Mutating an antibody Fv against a bacterial DNA primase

The target is DNA primase from Alphaproteobacteria.

Target sequence: MSGLYSGGQPDRLRRVDFAAINRAALRNALGVVRGLLPDGRLEGHEYAFRNPLRPDKRFGSAKVNILNGRWADFATGDGGGDLVSLAAFVSGLPQREAAIRLAQSLGVSPWA

Starting antibody Fv: VH: QVQLQQPGAELVKPGASVKLSCKASGYTFSRYNIHWVKQRPGHGLEWIGEILQIFGIINYNEKIQKKATLTADKSSSTAFMQLSSLTSEDSAVYYCARQERLRVLGVWGAGTTVTVSS VL: DILLTQSPAILSVSPGERVSFSCRASQSVDKRLHWYQQRTNGSPRLLIKYASTLESGIPSRFSGSGSGTDFTLSINSVESEDIANYYCQQTYDLPFTFGSGTKLEIK

In silico complex, binder last:
Amino acid sequence: MSGLYSGGQPDRLRRVDFAAINRAALRNALGVVRGLLPDGRLEGHEYAFRNPLRPDKRFGSAKVNILNGRWADFATGDGGGDLVSLAAFVSGLPQREAAIRLAQSLGVSPWA
Amino acid sequence: QVQLQQPGAELVKPGASVKLSCKASGYTFSRYNIHWVKQRPGHGLEWIGEILQIFGIINYNEKIQKKATLTADKSSSTAFMQLSSLTSEDSAVYYCARQERLRVLGVWGAGTTVTVSS
Amino acid sequence: DILLTQSPAILSVSPGERVSFSCRASQSVDKRLHWYQQRTNGSPRLLIKYASTLESGIPSRFSGSGSGTDFTLSINSVESEDIANYYCQQTYDLPFTFGSGTKLEIK
């Protein structure tokens, strides 16, 4: 990496290490989900949240498992297998970009 | 009604600083990202930067001289842009805009006209 | 930087005519190109997102096409309220950039 910020190679050309980012996110899963979804509630090992694509709905069928990062909203069929996919869903960013920004917020490199 | 409210005008002296406000209403401010865009008279639109509130990250346009510092106050639902060391080239209309899904700017403020005059 | 070149700078048409706006990117932006309208003394208004998706509330006479580097915004029957500047924007890579704009005038 060259320079003190984003470096010399454009982000669009670099490979993202999704697995490494997801592992880093899982090491602080509760912190990550609280940051993404501050209005949620931890219920055992599942963090219940209000689905952002359903504004004005109360808590119901949307949950993320903080042990493995799998998440779903059983009322809408939205879901994903990891915290990167949750970050993309919540932020409305493309998945590659959400991964990069999640890594940045965690203080880890997103690059393979 | 989703709105971004900006003051209409700011008159400042060269070398000074100004802090522009962008007050959000009609939605949950902290759930959306805010972008800032500059438009000089007779020129197009120039992206200044963004506050990615969900991630707590600020990105600036690295291809222009750094003039701006972006902040947000969640308790007042207001985004701010401070412009420093002002010159006549900083005279422009400055817009804030709320990002919708997949990076589009769907809600815009009316803009603040900054005039830098000696 | 990804440069967006809009042509022509000015389009002069009669009411009811079909008009097309060109935006060319210096490198591929896939479909991450969006179109905005700005009337005199107004704020930019989102028209077309992701190259071809019409924003809610925008009249169906507007359409967009393209992918990669070459993009087109079209109005199939220009109305007087369409007098404005039109800008393309890419959101493929930072810094996000806008085209220089095309001004639509009525003859």

All structures and binding effects here are computed, not measured, and may be mistaken.

The first mutant combines H:L52E, H:R101F and H:L102R (H: and L: mark the heavy and light chains, each numbered sequentially; target residues have no prefix). H:L52 rests against target R101. The antibody's own H:R101 touches L53 and hydrogen bonds to the F89 backbone, while H:L102 meets P94 and shares a backbone hydrogen bond with G92. Is this trio likely to harm binding?

Prediction: Yes, likely very harmful. No reliable complex emerges, so the cause is unclear, though phenylalanine cannot supply arginine's side-chain hydrogen bond. The starting Fv remains the working design.

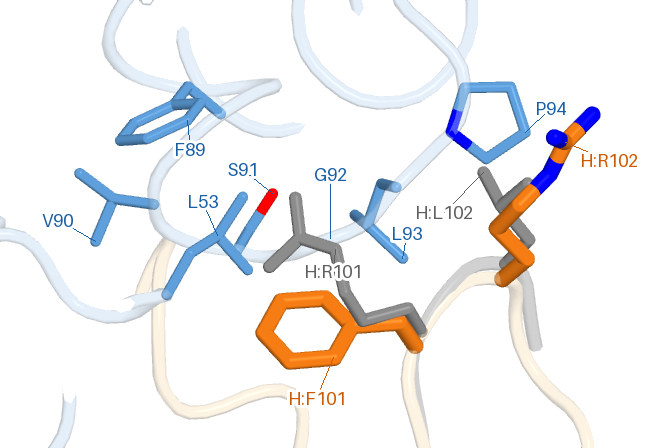
H:R101F and H:L102R overlaid on the starting pose near L53, F89, G92 and P94, with old side chains gray, new ones orange and target residues blue. The close-ups each come from a single predicted structure, whose polar contacts are dashed; a bond that most other predictions lack is treated as absent in the text.

Next come H:L102D and L:R32L, both replacing residues that lie against P94. Does this mutant gain or lose affinity for the target?

Prediction: It loses a great deal and is dropped. Its placement is uncertain, but aspartate may be a poor neighbor for the nonpolar proline ring.

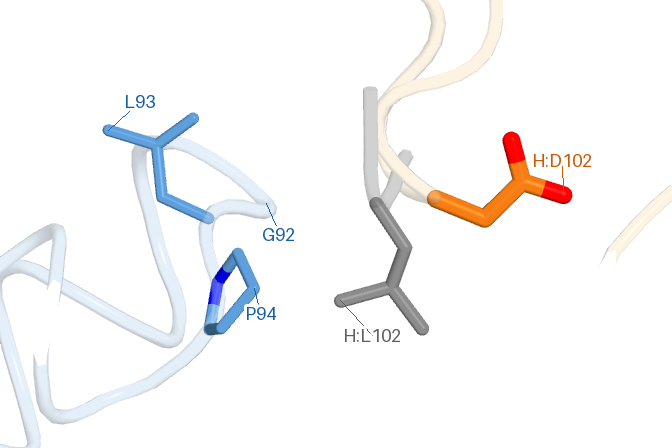
H:L102D overlaid on the starting pose beside G92, L93 and P94.

H:R103 touches L93 and forms a salt bridge with E97, while sitting near the like charge of target R101. Does H:R103P, together with H:L52E and H:L102D, make the antibody a weaker binder?

Prediction: Yes, much weaker, with no dependable pose. Proline removes the charge that pairs with E97 and restricts the loop backbone, although the other mutations could share the blame.

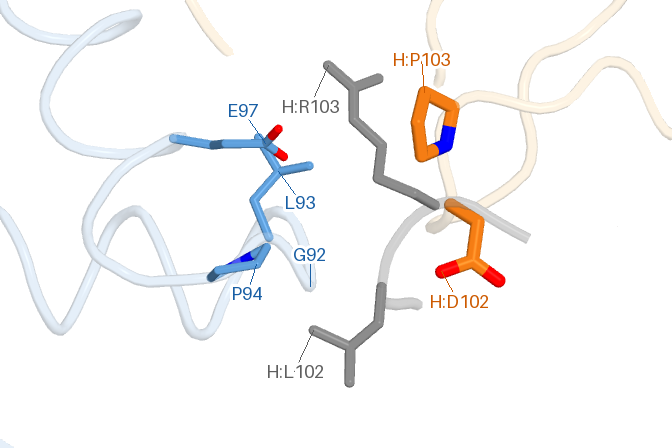
H:R103P and H:L102D with G92, L93, P94 and E97.

H:R31L replaces the salt-bridge partner of D39, and L:R32G removes a side chain resting on P94. Is the pair likely to hurt binding?

Prediction: Yes, severely. The bound arrangement is unresolved, but giving up a charge pair and a packing contact together is a plausible cause.

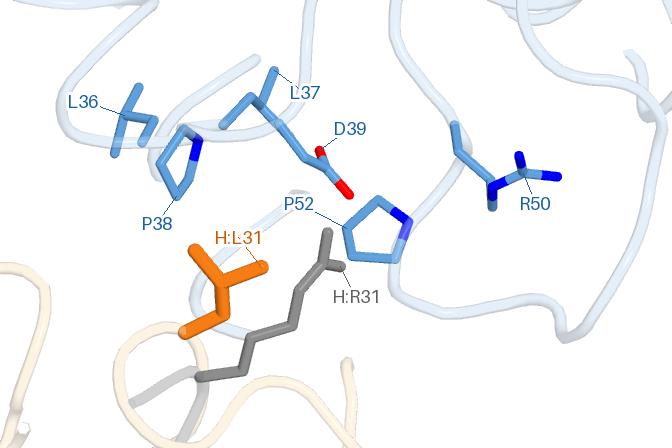
H:R31L among target residues including L36, P38 and D39.

Another mutant carries H:L52Q, H:I54H and L:Q27E. The leucine contacts target R101, the isoleucine nestles against L36, V90 and S91, and the glutamine hydrogen bonds to R12. Does affinity rise or fall?

Prediction: It falls sharply, and no clear binding mode appears. Polar histidine may suit the largely hydrophobic patch poorly, though its effect is not isolated.

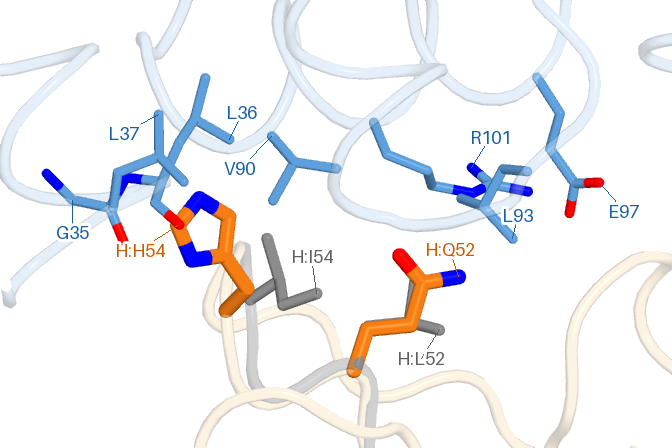
H:I54H and H:L52Q overlaid on the starting pose near target L36, V90 and R101.

Now take H:I58L, H:L102G and L:D93E. H:I58 has no steady target contact, H:L102 engages G92 and P94, and L:D93 forms a salt bridge with R12. Do these mutations weaken the binder?

Prediction: No, they strengthen it, and all three enter the working design. H:G102 gives up the P94 contact but keeps the G92 hydrogen bond, which needs no side chain. L:E93 retains the salt bridge, and H:L58 grazes Q104. Elsewhere, H:N59 gains a hydrogen bond to Q104, the H:F55 backbone gains one to S105, and L:Q27 settles against R12. The interface may seat more snugly, but no single mutation can claim the credit.

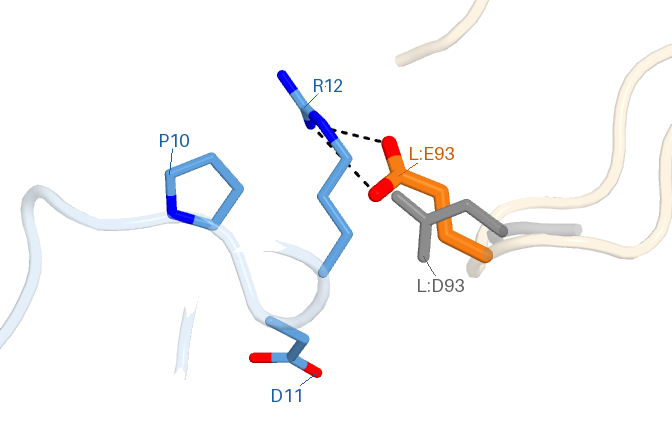
L:D93E beside P10, D11 and R12.

In the light chain, L:R32 leans on P94, L:E55 makes no lasting contact and L:F96 just reaches E97. Does a mutant with L:R32Y, L:E55V and L:F96L gain or lose affinity?

Prediction: It loses heavily. There is no trustworthy pose, and the modest original contacts do not explain the drop.

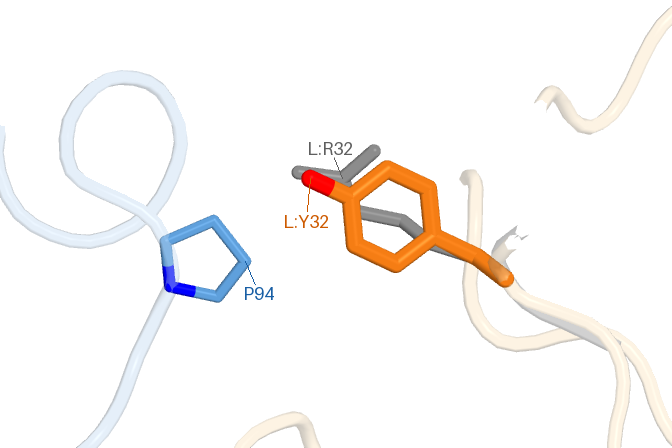
L:R32Y overlaid on the working design's pose next to P94.

H:L52D puts an acid where leucine meets target R101, and L:F96L shrinks the side chain brushing E97. Is this combination likely to be harmful?

Prediction: Yes, very harmful, so neither mutation is kept. H:D52 and H:E50 both form salt bridges with target R101, H:R31 picks up P38, and H:G102 shifts its backbone bond from G92 to S91. However, H:F55 loses L93, H:N59 loses its bond to Q104, and L:L96 has no steady contact. Those losses may outweigh the gains: attractive new salt bridges do not guarantee a better interface.

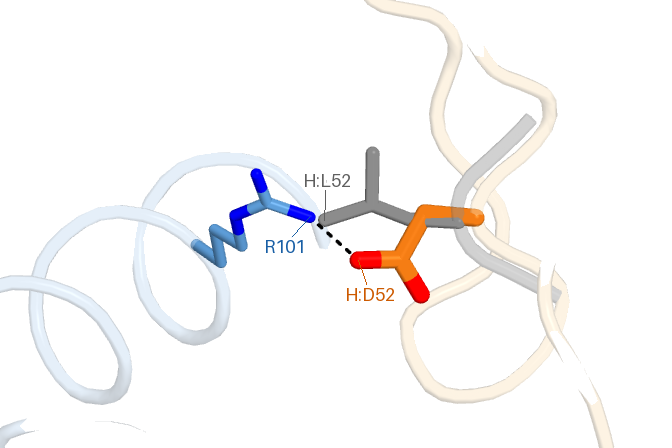
H:L52D with target R101.

H:I57 lies along target R101, Q104 and S105, while H:N59 hydrogen bonds to Q104 and L:Q27 to R12. Do H:I57N, H:N59H and L:Q27E make a weaker binder?

Prediction: Yes, far weaker, with no convincing complex. Changing neighboring contacts on the same target helix may cost both nonpolar packing and hydrogen-bond geometry.

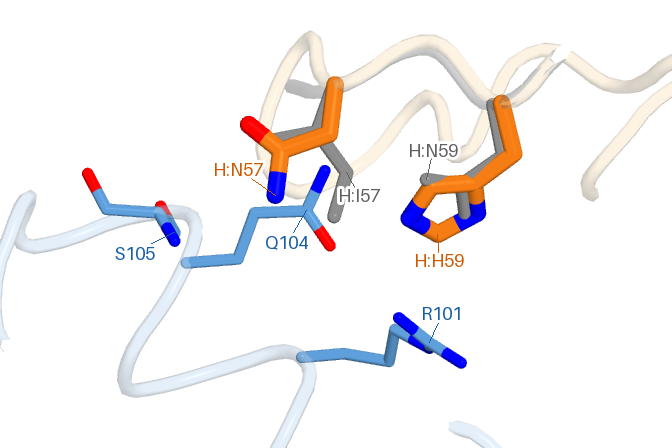
H:I57N and H:N59H overlaid on the working design's pose by target R101, Q104 and S105.

The next mutant has H:N59W, H:R101D and L:L94K. H:N59 bonds to Q104, H:R101 touches L53 and G92 and bonds to the F89 backbone, and L:L94 sits against target R101. Is affinity gained or lost?

Prediction: Lost, by a wide margin. The pose is uncertain, but aspartate cannot donate arginine's hydrogen bond, and lysine could repel target R101.

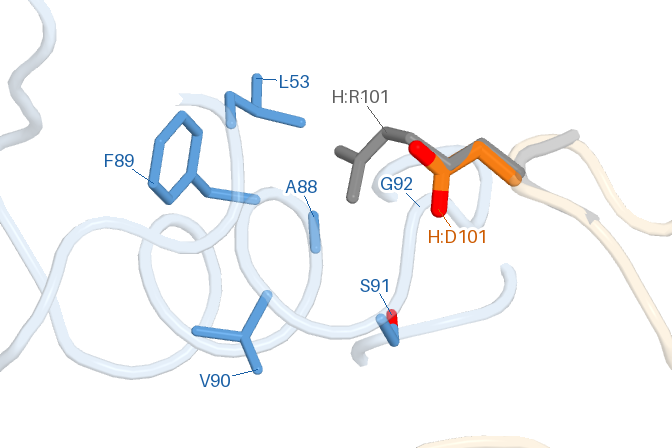
H:R101D overlaid on the working design's pose near L53, F89 and G92.

H:L52Q and L:R32M change the residues resting on target R101 and P94, respectively. Are they likely to damage binding?

Prediction: Yes, badly, leaving no well-defined complex. Glutamine may sacrifice leucine's packing without offering the target arginine an opposite charge, but the methionine could also contribute.

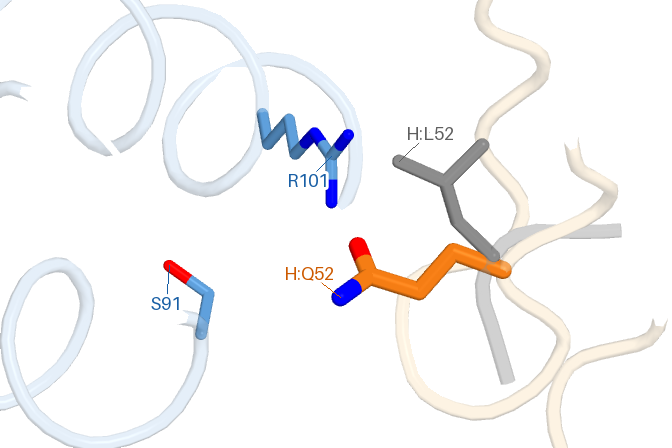
H:L52Q with target S91 and R101.

L:R32 contacts P94, which L:Y50 only skims. Does pairing L:R32Y with L:Y50P weaken binding?

Prediction: Yes, greatly. With no credible pose to inspect, one guess is that proline distorts the light chain's second binding loop.

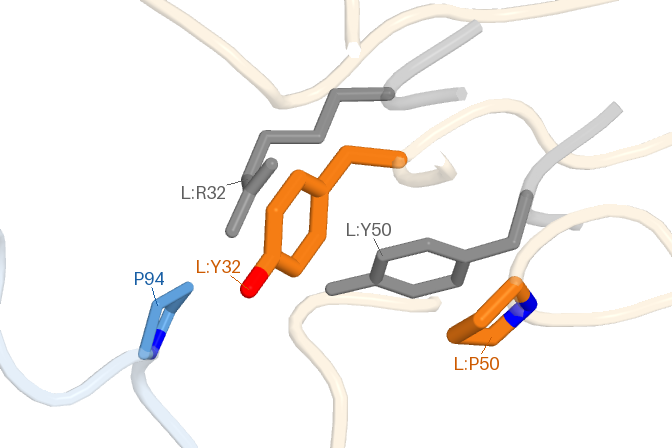
L:R32Y and L:Y50P around P94.

H:Q53N shortens a residue with no stable target contact, and L:R32D reverses the charge beside P94. Does this mutant gain or lose affinity?

Prediction: It loses a lot and cannot be placed reliably. A short, strongly hydrated aspartate may cover the proline ring poorly, although H:Q53N could matter too.

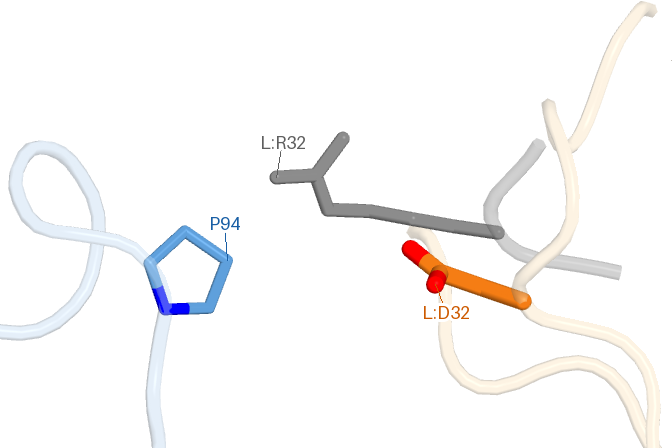
L:R32D next to P94.

Now H:L52D is paired with L:R32Y, replacing the leucine on target R101 and the arginine on P94. Is this likely to be harmful to binding?

Prediction: No, likely beneficial, and both join the working design. H:D52 and H:E50 form salt bridges with target R101, whose like-charge encounter with H:R103 disappears. L:Y32 only brushes P94. H:F55 trades L93 for L36 and A98, and H:G102 loses its bond to G92. Better charge matching plausibly helps, yet each mutation also appears in mutants predicted to be far worse, so the benefit seems to depend on the combination.

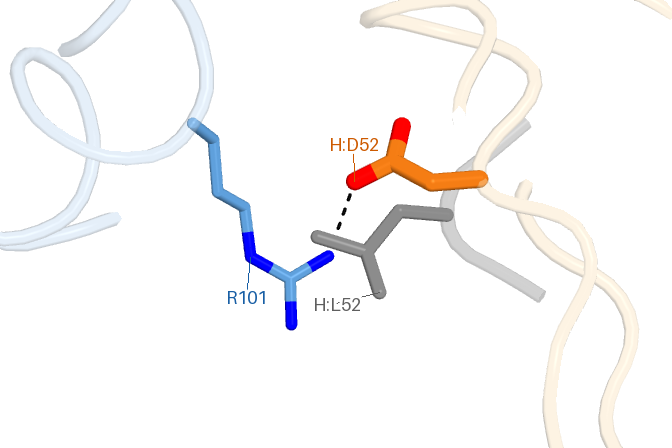
H:L52D with target R101.

H:I57V trims the side chain lying along target R101, Q104 and S105, and comes with H:Q53N at a position lacking steady contact. Do they make a weaker binder?

Prediction: Yes, weaker, and the mutant is set aside. H:N53 still has no steady partner, while H:V57 barely reaches the residues isoleucine covers. The missing methyl group probably loosens the fit against the helix.

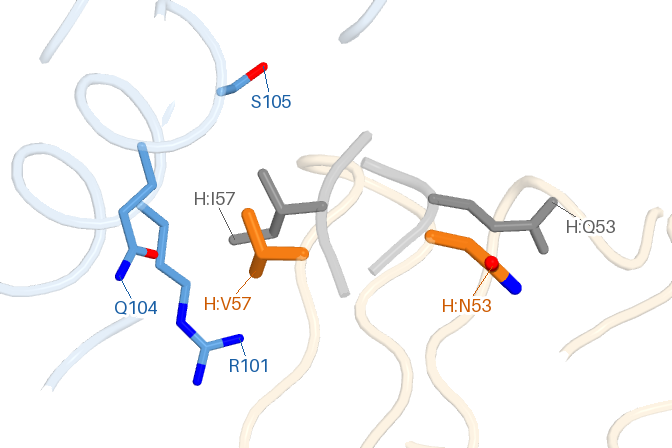
H:I57V and H:Q53N with target R101, Q104 and S105.

Neither H:G56 nor L:F96 holds a steady target contact in the working design. Does the mutant with H:G56N and L:F96L gain or lose affinity?

Prediction: It gains affinity, and both mutations are carried forward. H:N56 lightly touches G35, L:L96 has no lasting contact, and H:R103 loses its packing against E97 while keeping the salt bridge. These contacts do not explain the gain. L:F96L also features in earlier predicted losses, again suggesting that context matters.

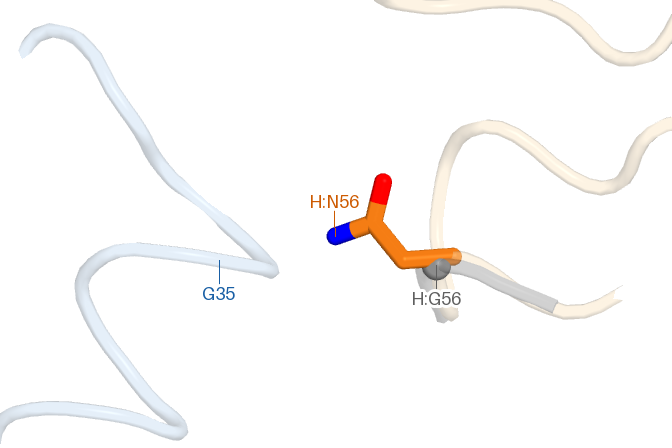
H:G56N near G35.

H:E50D and H:D52W alter both acids that pair with target R101. Are they likely to harm binding?

Prediction: Yes, likely very harmful, and the working design stands. No secure pose results. Presumably the shorter acid struggles to reach the arginine, while tryptophan removes a charge and adds bulk.

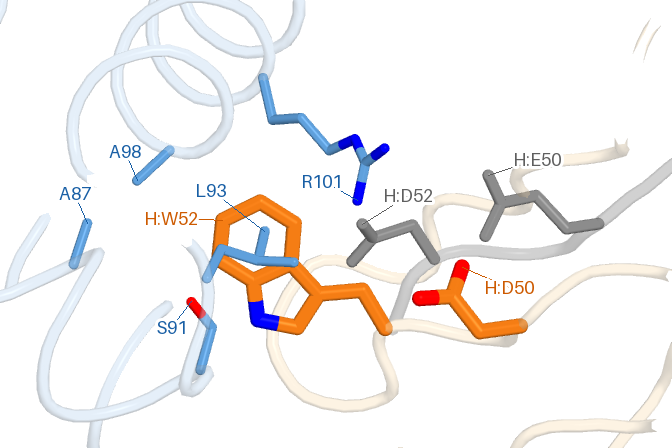
H:D52W and H:E50D with target A87, S91, L93, A98 and R101.

The best design overall carries H:L52D, H:G56N, H:I58L, H:L102G, L:R32Y, L:D93E and L:F96L. It is predicted to bind far better than the start, with a confidently modelled interface.

Final sequence: VH: QVQLQQPGAELVKPGASVKLSCKASGYTFSRYNIHWVKQRPGHGLEWIGEIDQIFNILNYNEKIQKKATLTADKSSSTAFMQLSSLTSEDSAVYYCARQERGRVLGVWGAGTTVTVSS VL: DILLTQSPAILSVSPGERVSFSCRASQSVDKYLHWYQQRTNGSPRLLIKYASTLESGIPSRFSGSGSGTDFTLSINSVESEDIANYYCQQTYELPLTFGSGTKLEIK

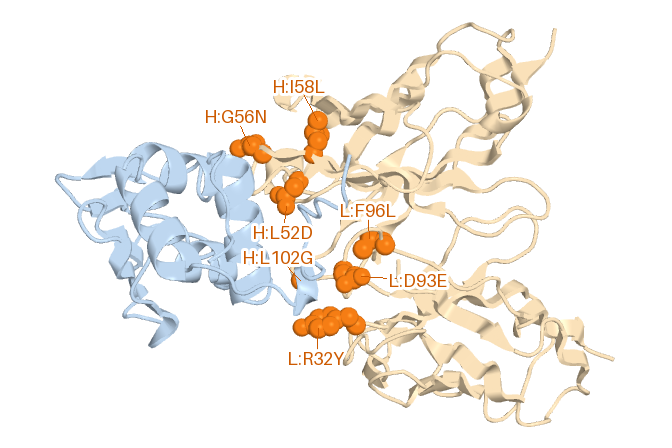
The final complex, with the target pale blue, the antibody pale orange and side chains that differ from the start as orange spheres.

So what does this target want? The predictions favor an interface carried by the heavy chain's second and third binding loops. Target R101 is central, with the acids H:E50 and H:D52 meeting its charge and hydrophobic side chains packed around it. Aromatic H:F55 covers target L36, A87, S91, A98, R101 and L102, flanked by H:I54 on S91 and H:I57 along the helix, where isoleucine seems preferable to valine. A small amide at H:N59 supplies a hydrogen bond to Q104.

The favored design also keeps arginines at H:R31 for D39, H:R101 for the F89 backbone and H:R103 for E97. Glycine suffices at H:G102, whose backbone bonds to S91, and the light chain adds L:Q27 against R12.

The predictions disfavor mutants that remove those arginines, put polar residues at H:I54 or H:I57, place a charge at H:G102, or disrupt the acid pair. Since every mutant changes several residues, these preferences are best read as belonging to combinations, and a mutation from a predicted loss can be worth retrying with different partners.